Scientist: The starting design is an antibody Fv against an Ig-like C2-type domain of human IgLON family member 5.

Target: PARIVNISSPVTVNEGGNVNLLCLAVGRPEPTVTWRQLRDGFTSEGEILEISDIQRGQAGEYECVTHNGVNSAPDSRRVLVTVNYP

Starting design: VH: QVQLQESGPGLVKPSQTLSLTCTVSAYSITSRDYWNWIRQHPGKGLEWIGYIYYRGITYYNPSLKSRVTISRDTSKNQFSLKLSSVTAADTAVYYCARLERIIRELSWGQGTTLTVSS VL: DIQMTQSPSSLSASVGDRVTITCRASQNVFFLLAWYQQKPGKVPKPLIYSASNLASGVPSRFSGSGSGTDFTLTISSLQPEDVATYFCHQSFPRPWTFGAGTKLELK

This is the structural model for those sequences.
């Protein structure tokens, strides 16, 4: 079964900055890692989520979802991204 | 143990396109690892060129992005580098390398020297 | 654009000396930092992965420490076969980058 073994802590960034989030998962079979933003359907495949030139509307919770096809529930965790602006 | 071997010409003229191929054995390039090209300039450090990742996703060093294409042929278990419009500044030893996705360790190929000379 | 600042750029030491090489990242790279050894004319060889874990086949006199932005490679008792150039590598924010290297020589 898939299990998250490392994930980024919540991050705070100034608007226009770059955000990198990490999610590492192990399991047999080797899991797929997907990042998604809950409210707008965004998805990104892979352990590293990169957001360049982040805008205030991109703030919020991002979820790392791991899945390897086993019937057990996929492991997932959320990371809060806070965007500061004047 | 994964083994990587670079192949391609040793000499390329300015303005031409460099084309290199990495043949991978004992491990599949369709794994969830990162398949990298890295170069080492004479007497200098190492420069990451880019990678091709699971399902064919690529990322390139912004310093080279306009000139770089990395592709793969999964039936031959190979991935390739094309670098267009080469100059003398592109003279280097070129390595292919696997980055294991969890422990973040590179397994290096044997390296191939490219000389750009008029 | 993440910069890896490696120091010293070169050093000379005697057999048996404790050697310390440092690597500083301009941004947080967490534990995604590795160390490689390269002898003249040879390909780089893994030494340390994930900041502090010894790669397969590497003698226990090598160790790595640090996290975030400040990292150290230590050779507890220098041996003649350790003459090489040492590089750090970060694999978190893209573009992935290497330190400029530390050339280690015997006195």
């Amino acid at each position: 079964p898939a299990r998250i073994v490392n994930i980024s802590s919540p991050v705070t960034v100034n608007e226009g900055g770059n955000v990198n989030l990490l999610c590492l998962a192990v399991g047999r079979p080797e899991p797929t890692v997907t990042w998604r933003q809950l409210r707008d359907g965004f998805t990104s495949e892979g352990e590293i989520l990169e957001i360049s030139d982040i805008q205030r509307g991109q703030a919020g919770e991002y979820e790392c979802v791991t899945h390897n096809g086993v019937n057990s529930a996929p492991d997932s965790r959320r990371v809060l991204v806070t965007v500061n602006y004047p | 143990q994964v083994q990587l071997q670079e192949s391609g010409p040793g000499l390329v003229k300015p303005s031409q396109t460099l084309s290199l191929t990495c043949t991978v054995s004992a491990y599949s390039i369709t794994s969830r690892d990162y398949w990298n090209w890295i170069r080492q300039h004479p007497g200098k450090g190492l420069e990451w060129i880019g990678y091709i990742y699971y399902r064919g996703i690529t990322y390139y060093n912004p310093s080279l992005k306009s000139r770089v294409t990395i592709s793969r042929d999964t039936s031959k278990n190979q991935f390739s580098l094309k670098l267009s419009s080469v100059t003398a500044a592109d003279t280097a030893v070129y390595y292919c390398a696997r980055l294991e996705r969890i422990i973040r360790e590179l397994s290096w190929g044997q390296g191939t020297t490219l000389t750009v000379s008029s | 654009d993440i910069q890896m600042t490696q120091s010293p750029s070169s050093l000379s030491a005697s057999v048996g000396d404790r050697v310390t090489i440092t690597c500083r990242a301009s941004q947080n790279v967490f534990f995604l930092l590795a160390w490689y050894q390269q002898k003249p004319g040879k390909v780089p060889k893994p030494l340390i992965y994930s900041a502090s874990n010894l790669a397969s086949g590497v003698p226990s006199r090598f160790s790595g420490s640090g996290s975030g932005t400040d990292f150290t490679l230590t050779i507890s008792s220098l041996q003649p076969e350790d003459v090489a150039t040492y590089f750090c590598h970060q694999s978190f924010p893209r573009p992935w980058t290497f330190g400029a290297g530390t050339k280690l020589e015997l006195k």

Numbering runs sequentially along each chain. How does the antibody sit?

Colleague: Every structure and outcome here is computed rather than measured. The heavy chain faces an acidic patch: target Glu30, Glu45 and Glu47. The light chain covers strands carrying target Asn20, Leu22, Leu24 and Ile48, and reaches target Glu50. The best design so far is the template, and edits carry forward only if they improve on it.

Scientist: The first round pairs heavy Arg101Lys with light Phe92Tyr. In CDR-H3, the arginine forms salt bridges with target Glu30 and Glu47. In CDR-L3, the phenylalanine rests on target Asn20, Leu21, Leu22 and Ile48. Are these edits likely to strengthen binding?

Colleague: No, they probably weaken it greatly, and no reliable pose emerges. Lysine may bridge the acids poorly, or tyrosine's hydroxyl may not suit the greasy patch.

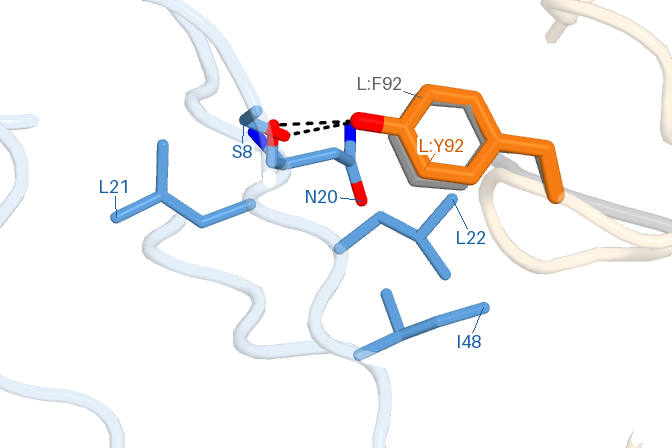
Light Phe92Tyr near target Asn20, Leu21, Leu22 and Ile48, with the old side chain gray, the new orange and target residues blue. These views use one predicted model apiece and draw its polar contacts as dashes; only those that persist from model to model count as bonds in the text.

Scientist: What happens with light Phe92Leu and Arg94Val? Besides that ring, this replaces the arginine paired with target Glu50.

Colleague: Binding probably deteriorates sharply, again without a trustworthy pose. Smaller side chains and a lost charge may loosen CDR-L3's grip.

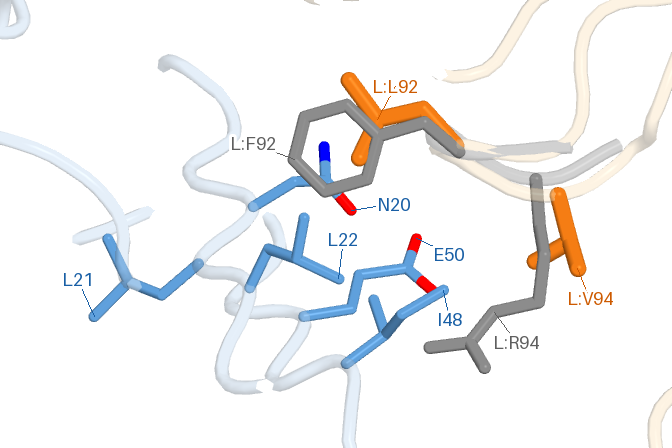
Light Phe92Leu and Arg94Val laid onto the earlier pose, near target Asn20, Leu22, Ile48 and Glu50.

Scientist: Heavy Arg55Lys changes CDR-H2's salt bridge partner for target Glu45. Stronger binder or weaker?

Colleague: Neither; predicted binding is equivalent, so the template stays. Lysine makes no lasting contact, suggesting that bridge matters little.

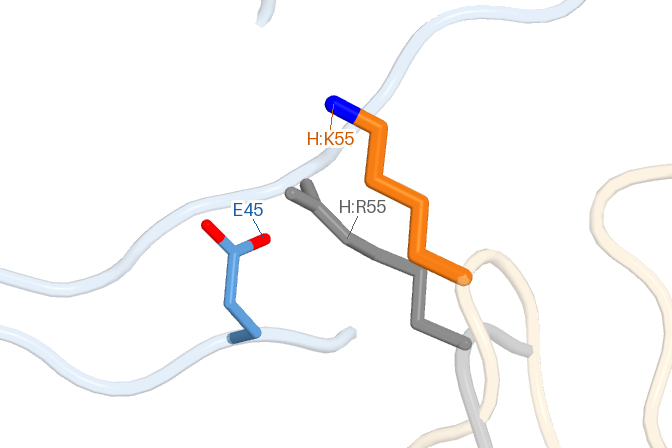
Heavy Arg55Lys near target Glu45.

Scientist: Heavy Arg101Tyr replaces the arginine between the acids, and light Leu32Trp replaces a CDR-L1 contact with target Leu22. How does the interaction change?

Colleague: Its predicted strength is about unaltered, so neither is kept. The pose shifts. Tyrosine lies against target Leu24 and retains arginine's hydrogen bond to the target Ala25 backbone, while tryptophan covers target Leu22. New packing may offset the lost salt bridges.

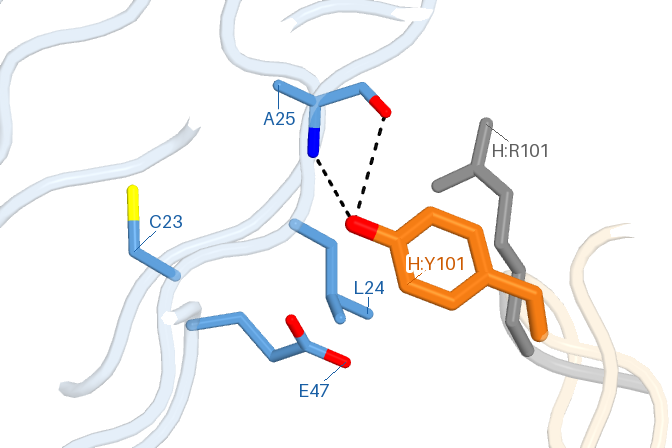
Heavy Arg101Tyr near target Leu24, Ala25 and Glu47, with the old binder laid onto the new pose.

Scientist: Heavy Tyr54 grazes target Thr32 and Glu45, and heavy Ile102 touches target Leu24. Do Tyr54Thr and Ile102Val make the binder less effective?

Colleague: No, more effective in the prediction, and this becomes the template. Threonine hardly reaches target Glu45, while valine settles on target Val26. The shorter side chain may fit better there, though this round cannot separate the edits.

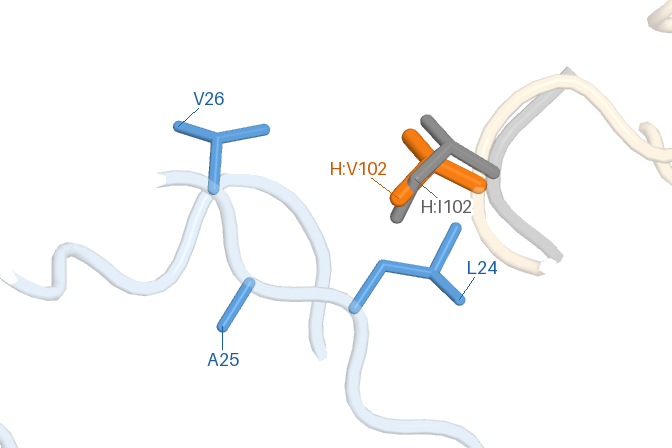
Heavy Ile102Val near target Leu24, Ala25 and Val26.

Scientist: Heavy Tyr53 lies over target Glu45 and Gly46, and light Arg94 binds target Glu50 and the Ile48 backbone. Are heavy Tyr53Ser and light Arg94Phe likely to help?

Colleague: No, they probably weaken binding. Serine loses touch, and phenylalanine leans on target Ile48 and Glu50 without a salt bridge. Either loss could be responsible.

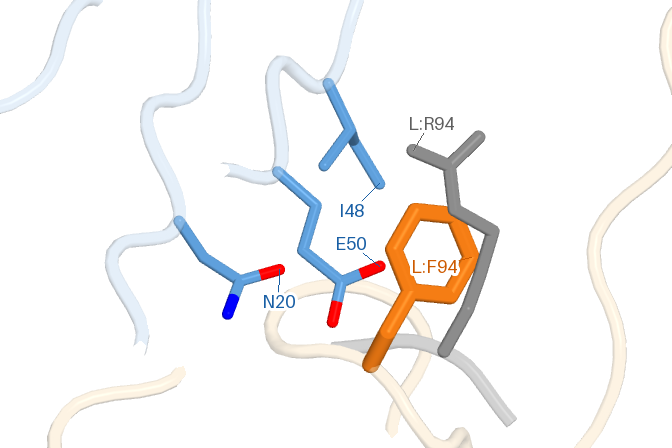
Light Arg94Phe near target Asn20, Ile48 and Glu50.

Scientist: What happens with heavy Tyr53Leu and Val102Trp, replacing that same ring and the valine on target Val26?

Colleague: Binding probably deteriorates severely, with no dependable pose. Tryptophan may be too bulky, or leucine a poor substitute for the flat ring.

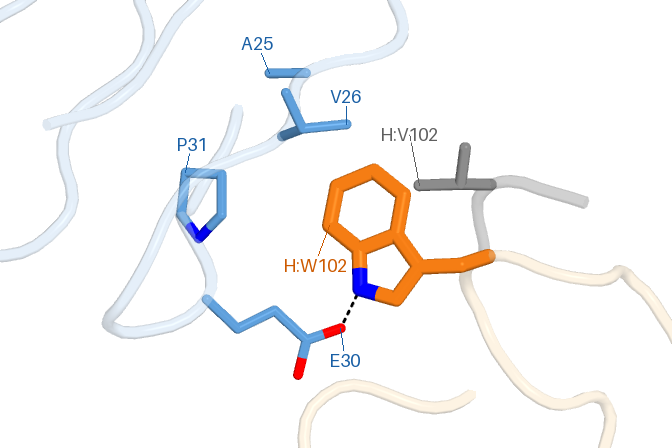
Heavy Val102Trp near target Ala25, Val26, Glu30 and Pro31.

Scientist: Heavy Tyr34, in CDR-H1, hydrogen-bonds to target Glu47, while heavy Thr54 skims target Glu45. Stronger or weaker with Tyr34Gln and Thr54Tyr?

Colleague: Weaker, as modelled. The restored tyrosine meets target Thr32, but glutamine scarcely reaches target Glu47, and heavy Arg101 loses that acid too. Heavy Tyr34 may help organize these contacts.

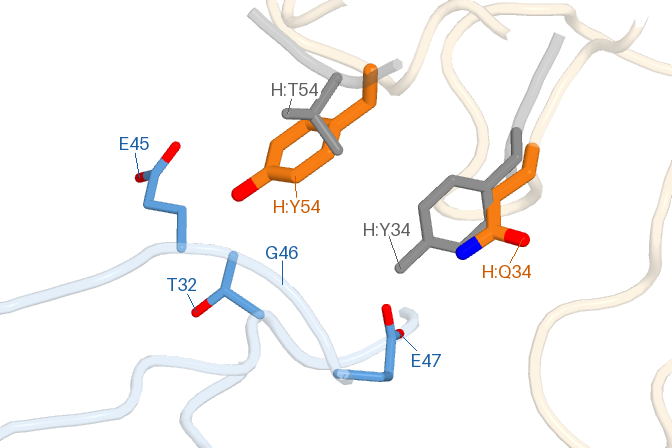
Heavy Tyr34Gln and Thr54Tyr near target Thr32, Glu45 and Glu47.

Scientist: Heavy Ile57 sits against target Glu45. How does Ile57Arg alter the interaction?

Colleague: It is predicted to diminish, although arginine keeps the packing and adds a salt bridge. The contacts don't explain the loss.

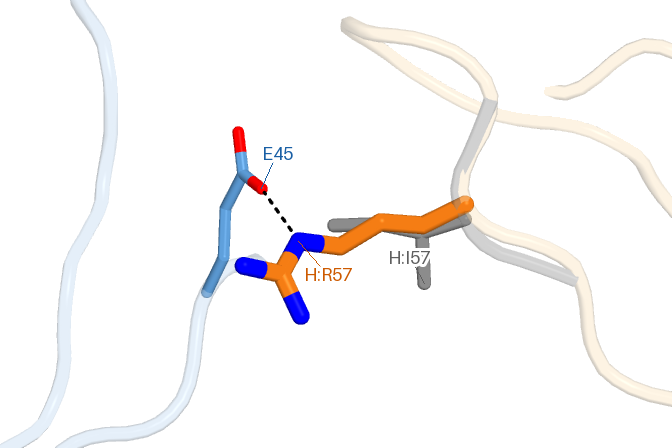
Heavy Ile57Arg near target Glu45.

Scientist: Light Phe31 covers target Asn6 and Leu24. Does Phe31Ile make the binder less effective?

Colleague: Yes, by prediction. Isoleucine holds no consistent contact, presumably because it lacks the ring's reach.

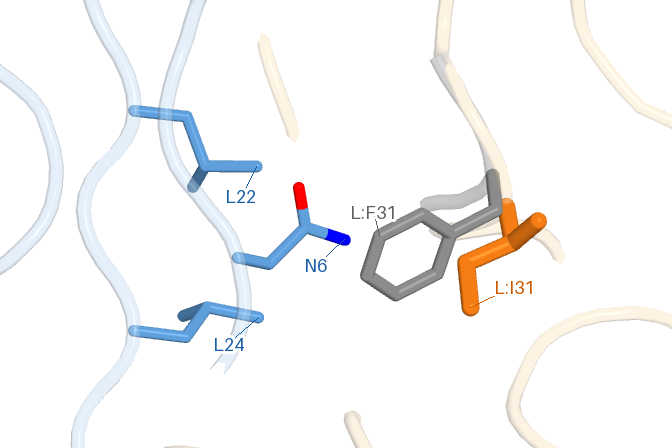
Light Phe31Ile near target Asn6, Leu22 and Leu24.

Scientist: Is heavy Thr54Tyr alone, replacing that faint contact with target Glu45, likely to strengthen binding?

Colleague: No, it is probably neutral, so threonine stays. Tyrosine rests on target Thr32 to little effect. That points to heavy Ile102Val for the earlier gain, and heavy Tyr34Gln for the earlier loss.

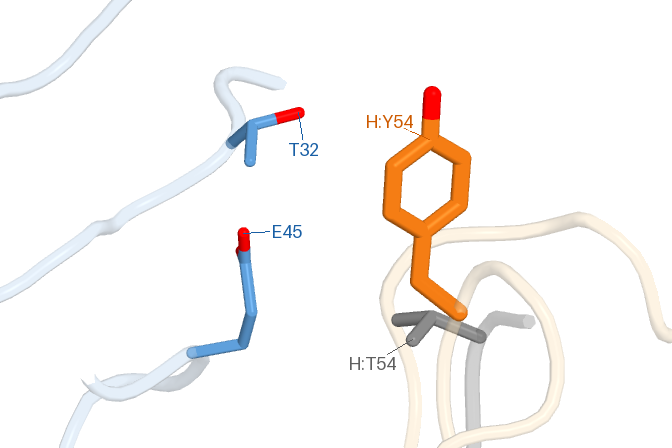
Heavy Thr54Tyr near target Thr32 and Glu45.

Scientist: Light Phe30 just brushes target Leu22. What happens with Phe30Glu?

Colleague: Binding probably improves, giving a new template. Glutamate only grazes target Ser8, so contacts offer little explanation. A polar residue may suit this edge better than an underused ring.

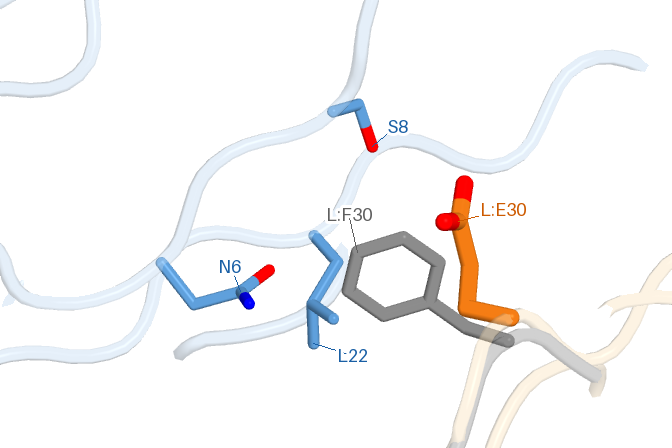
Light Phe30Glu near target Asn6, Ser8 and Leu22.

Scientist: Now heavy Thr54Tyr and Ile57Arg come together, where threonine skims target Glu45 and isoleucine presses on it. Stronger or weaker?

Colleague: Stronger, as modelled, and both join the template. Neither new side chain touches much, but heavy Tyr53 gains packing on target Glu45 and Glu47, and heavy Arg32 a salt bridge with target Glu30. Neither edit helped alone on the previous template, so the benefit seems indirect and dependent on context.

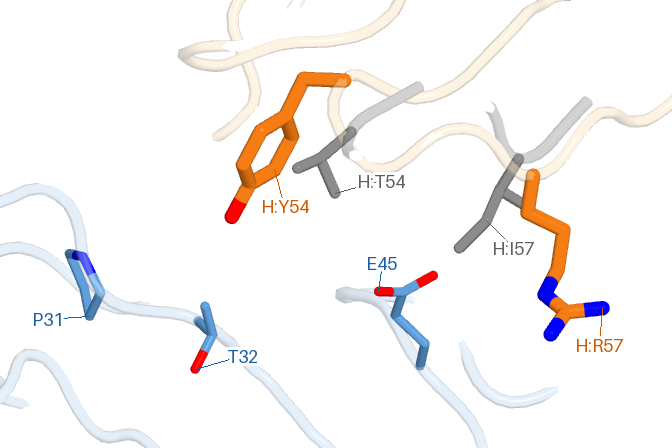
Heavy Thr54Tyr and Ile57Arg near target Pro31, Thr32 and Glu45.

Scientist: Heavy Arg55 now touches target Thr32 and bridges to target Glu45. How does Arg55Asn alter the interaction?

Colleague: Predicted strength is essentially unaltered, so arginine stays. Asparagine hydrogen-bonds to target Glu45, again suggesting that the salt bridge is dispensable.

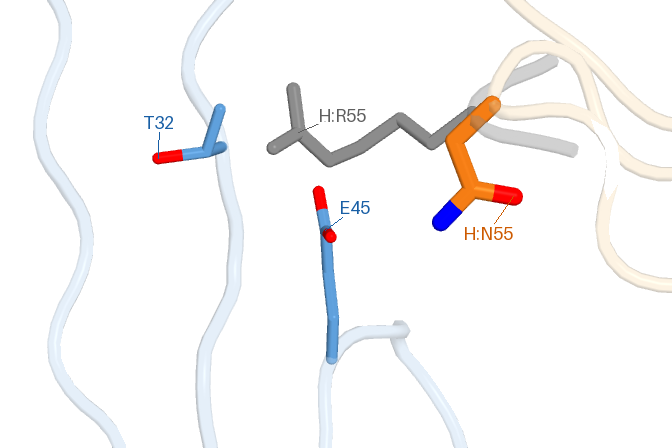
Heavy Arg55Asn near target Thr32 and Glu45.

Scientist: Heavy Arg101 still spans target Glu30 and Glu47, and light Pro93 rests on target Asn20. Do heavy Arg101Asn and light Pro93Ser make the binder less effective?

Colleague: Yes, far less, by prediction. Asparagine reaches only target Glu47, serine hardly touches anything, and heavy Val102 leaves target Val26. Lost charge and reach may matter, as may proline's stiffening of CDR-L3.

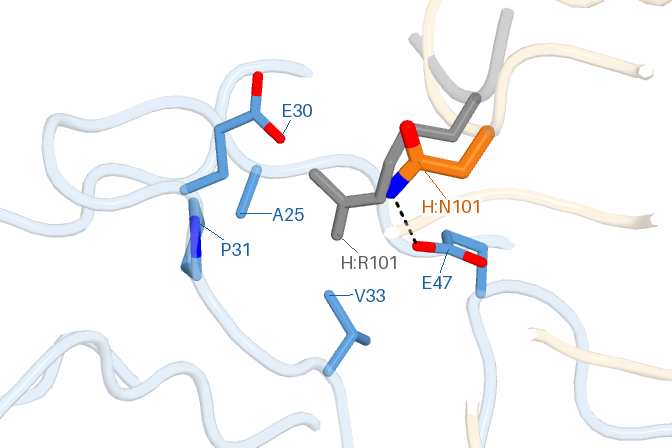
Heavy Arg101Asn near target Ala25, Glu30, Pro31 and Glu47.

Scientist: Heavy Arg32, in CDR-H1, has that salt bridge with target Glu30. Is Arg32Ser likely to strengthen binding?

Colleague: Yes, likely, and it enters the template. Serine hydrogen-bonds to the same acid, and light Glu30 comes to rest on target Leu22. With heavy Arg101 already supplying charge, a small hydroxyl may serve better than another long, flexible side chain.

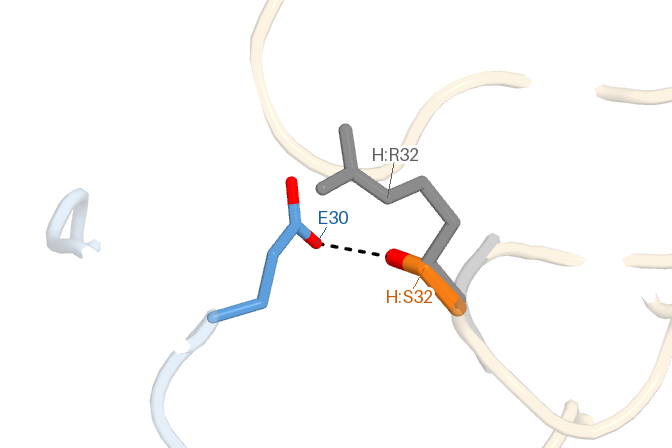
Heavy Arg32Ser near target Glu30.

Scientist: What happens with light Pro93Leu and Arg94Lys? Proline touches target Asn20, and arginine holds target Ile48 and Glu50.

Colleague: Binding probably deteriorates greatly. Leucine meets target Asn20 and Glu50, and lysine keeps the salt bridge but loses target Ile48. The loop's shape may matter beyond its charge, though neither edit is isolated.

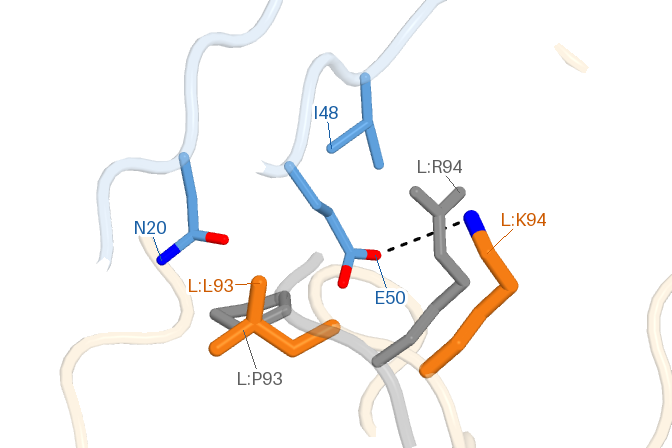
Light Pro93Leu and Arg94Lys near target Asn20, Ile48 and Glu50.

Scientist: Which design is best overall?

Colleague: The one carrying heavy Arg32Ser, Ile57Arg and Ile102Val with light Phe30Glu, and heavy Tyr54 restored. It is predicted to bind far better than the start, with a confidently modelled interface.

Final design: VH: QVQLQESGPGLVKPSQTLSLTCTVSAYSITSSDYWNWIRQHPGKGLEWIGYIYYRGRTYYNPSLKSRVTISRDTSKNQFSLKLSSVTAADTAVYYCARLERVIRELSWGQGTTLTVSS VL: DIQMTQSPSSLSASVGDRVTITCRASQNVEFLLAWYQQKPGKVPKPLIYSASNLASGVPSRFSGSGSGTDFTLTISSLQPEDVATYFCHQSFPRPWTFGAGTKLELK

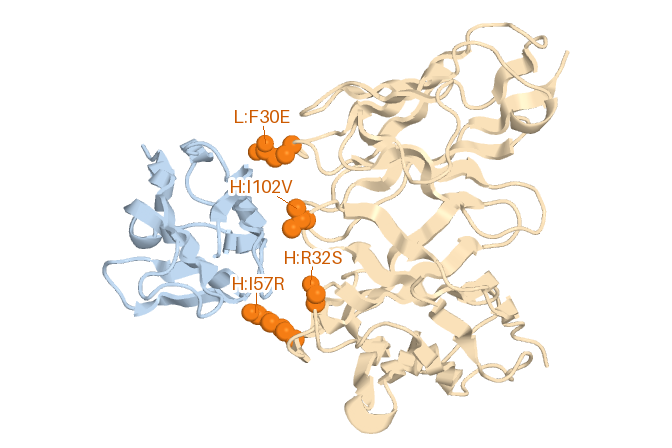
The whole final complex, target pale blue and binder pale orange, with side chains that differ from the start as orange spheres.

Scientist: So what does this target want from a binder?

Colleague: At the acidic patch, the predictions favor heavy Arg101 between target Glu30 and Glu47, heavy Tyr34 and Tyr53 bonding to target Glu47, and a small hydroxyl at heavy 32. Heavy 102 suits a compact hydrophobe against target Val26. Heavy 55 tolerates other polar residues, while arginine at heavy 57 helped only alongside heavy Tyr54 and light Glu30.

On the strands, they favor an aromatic at light 31, glutamate at light 30, and light Phe92, Pro93 and Arg94 intact over target Asn20, Leu22, Ile48 and Glu50, although the evidence for those three comes from paired edits. They argue against remodelling that loop, shrinking the contacting rings, or assuming that every extra salt bridge helps.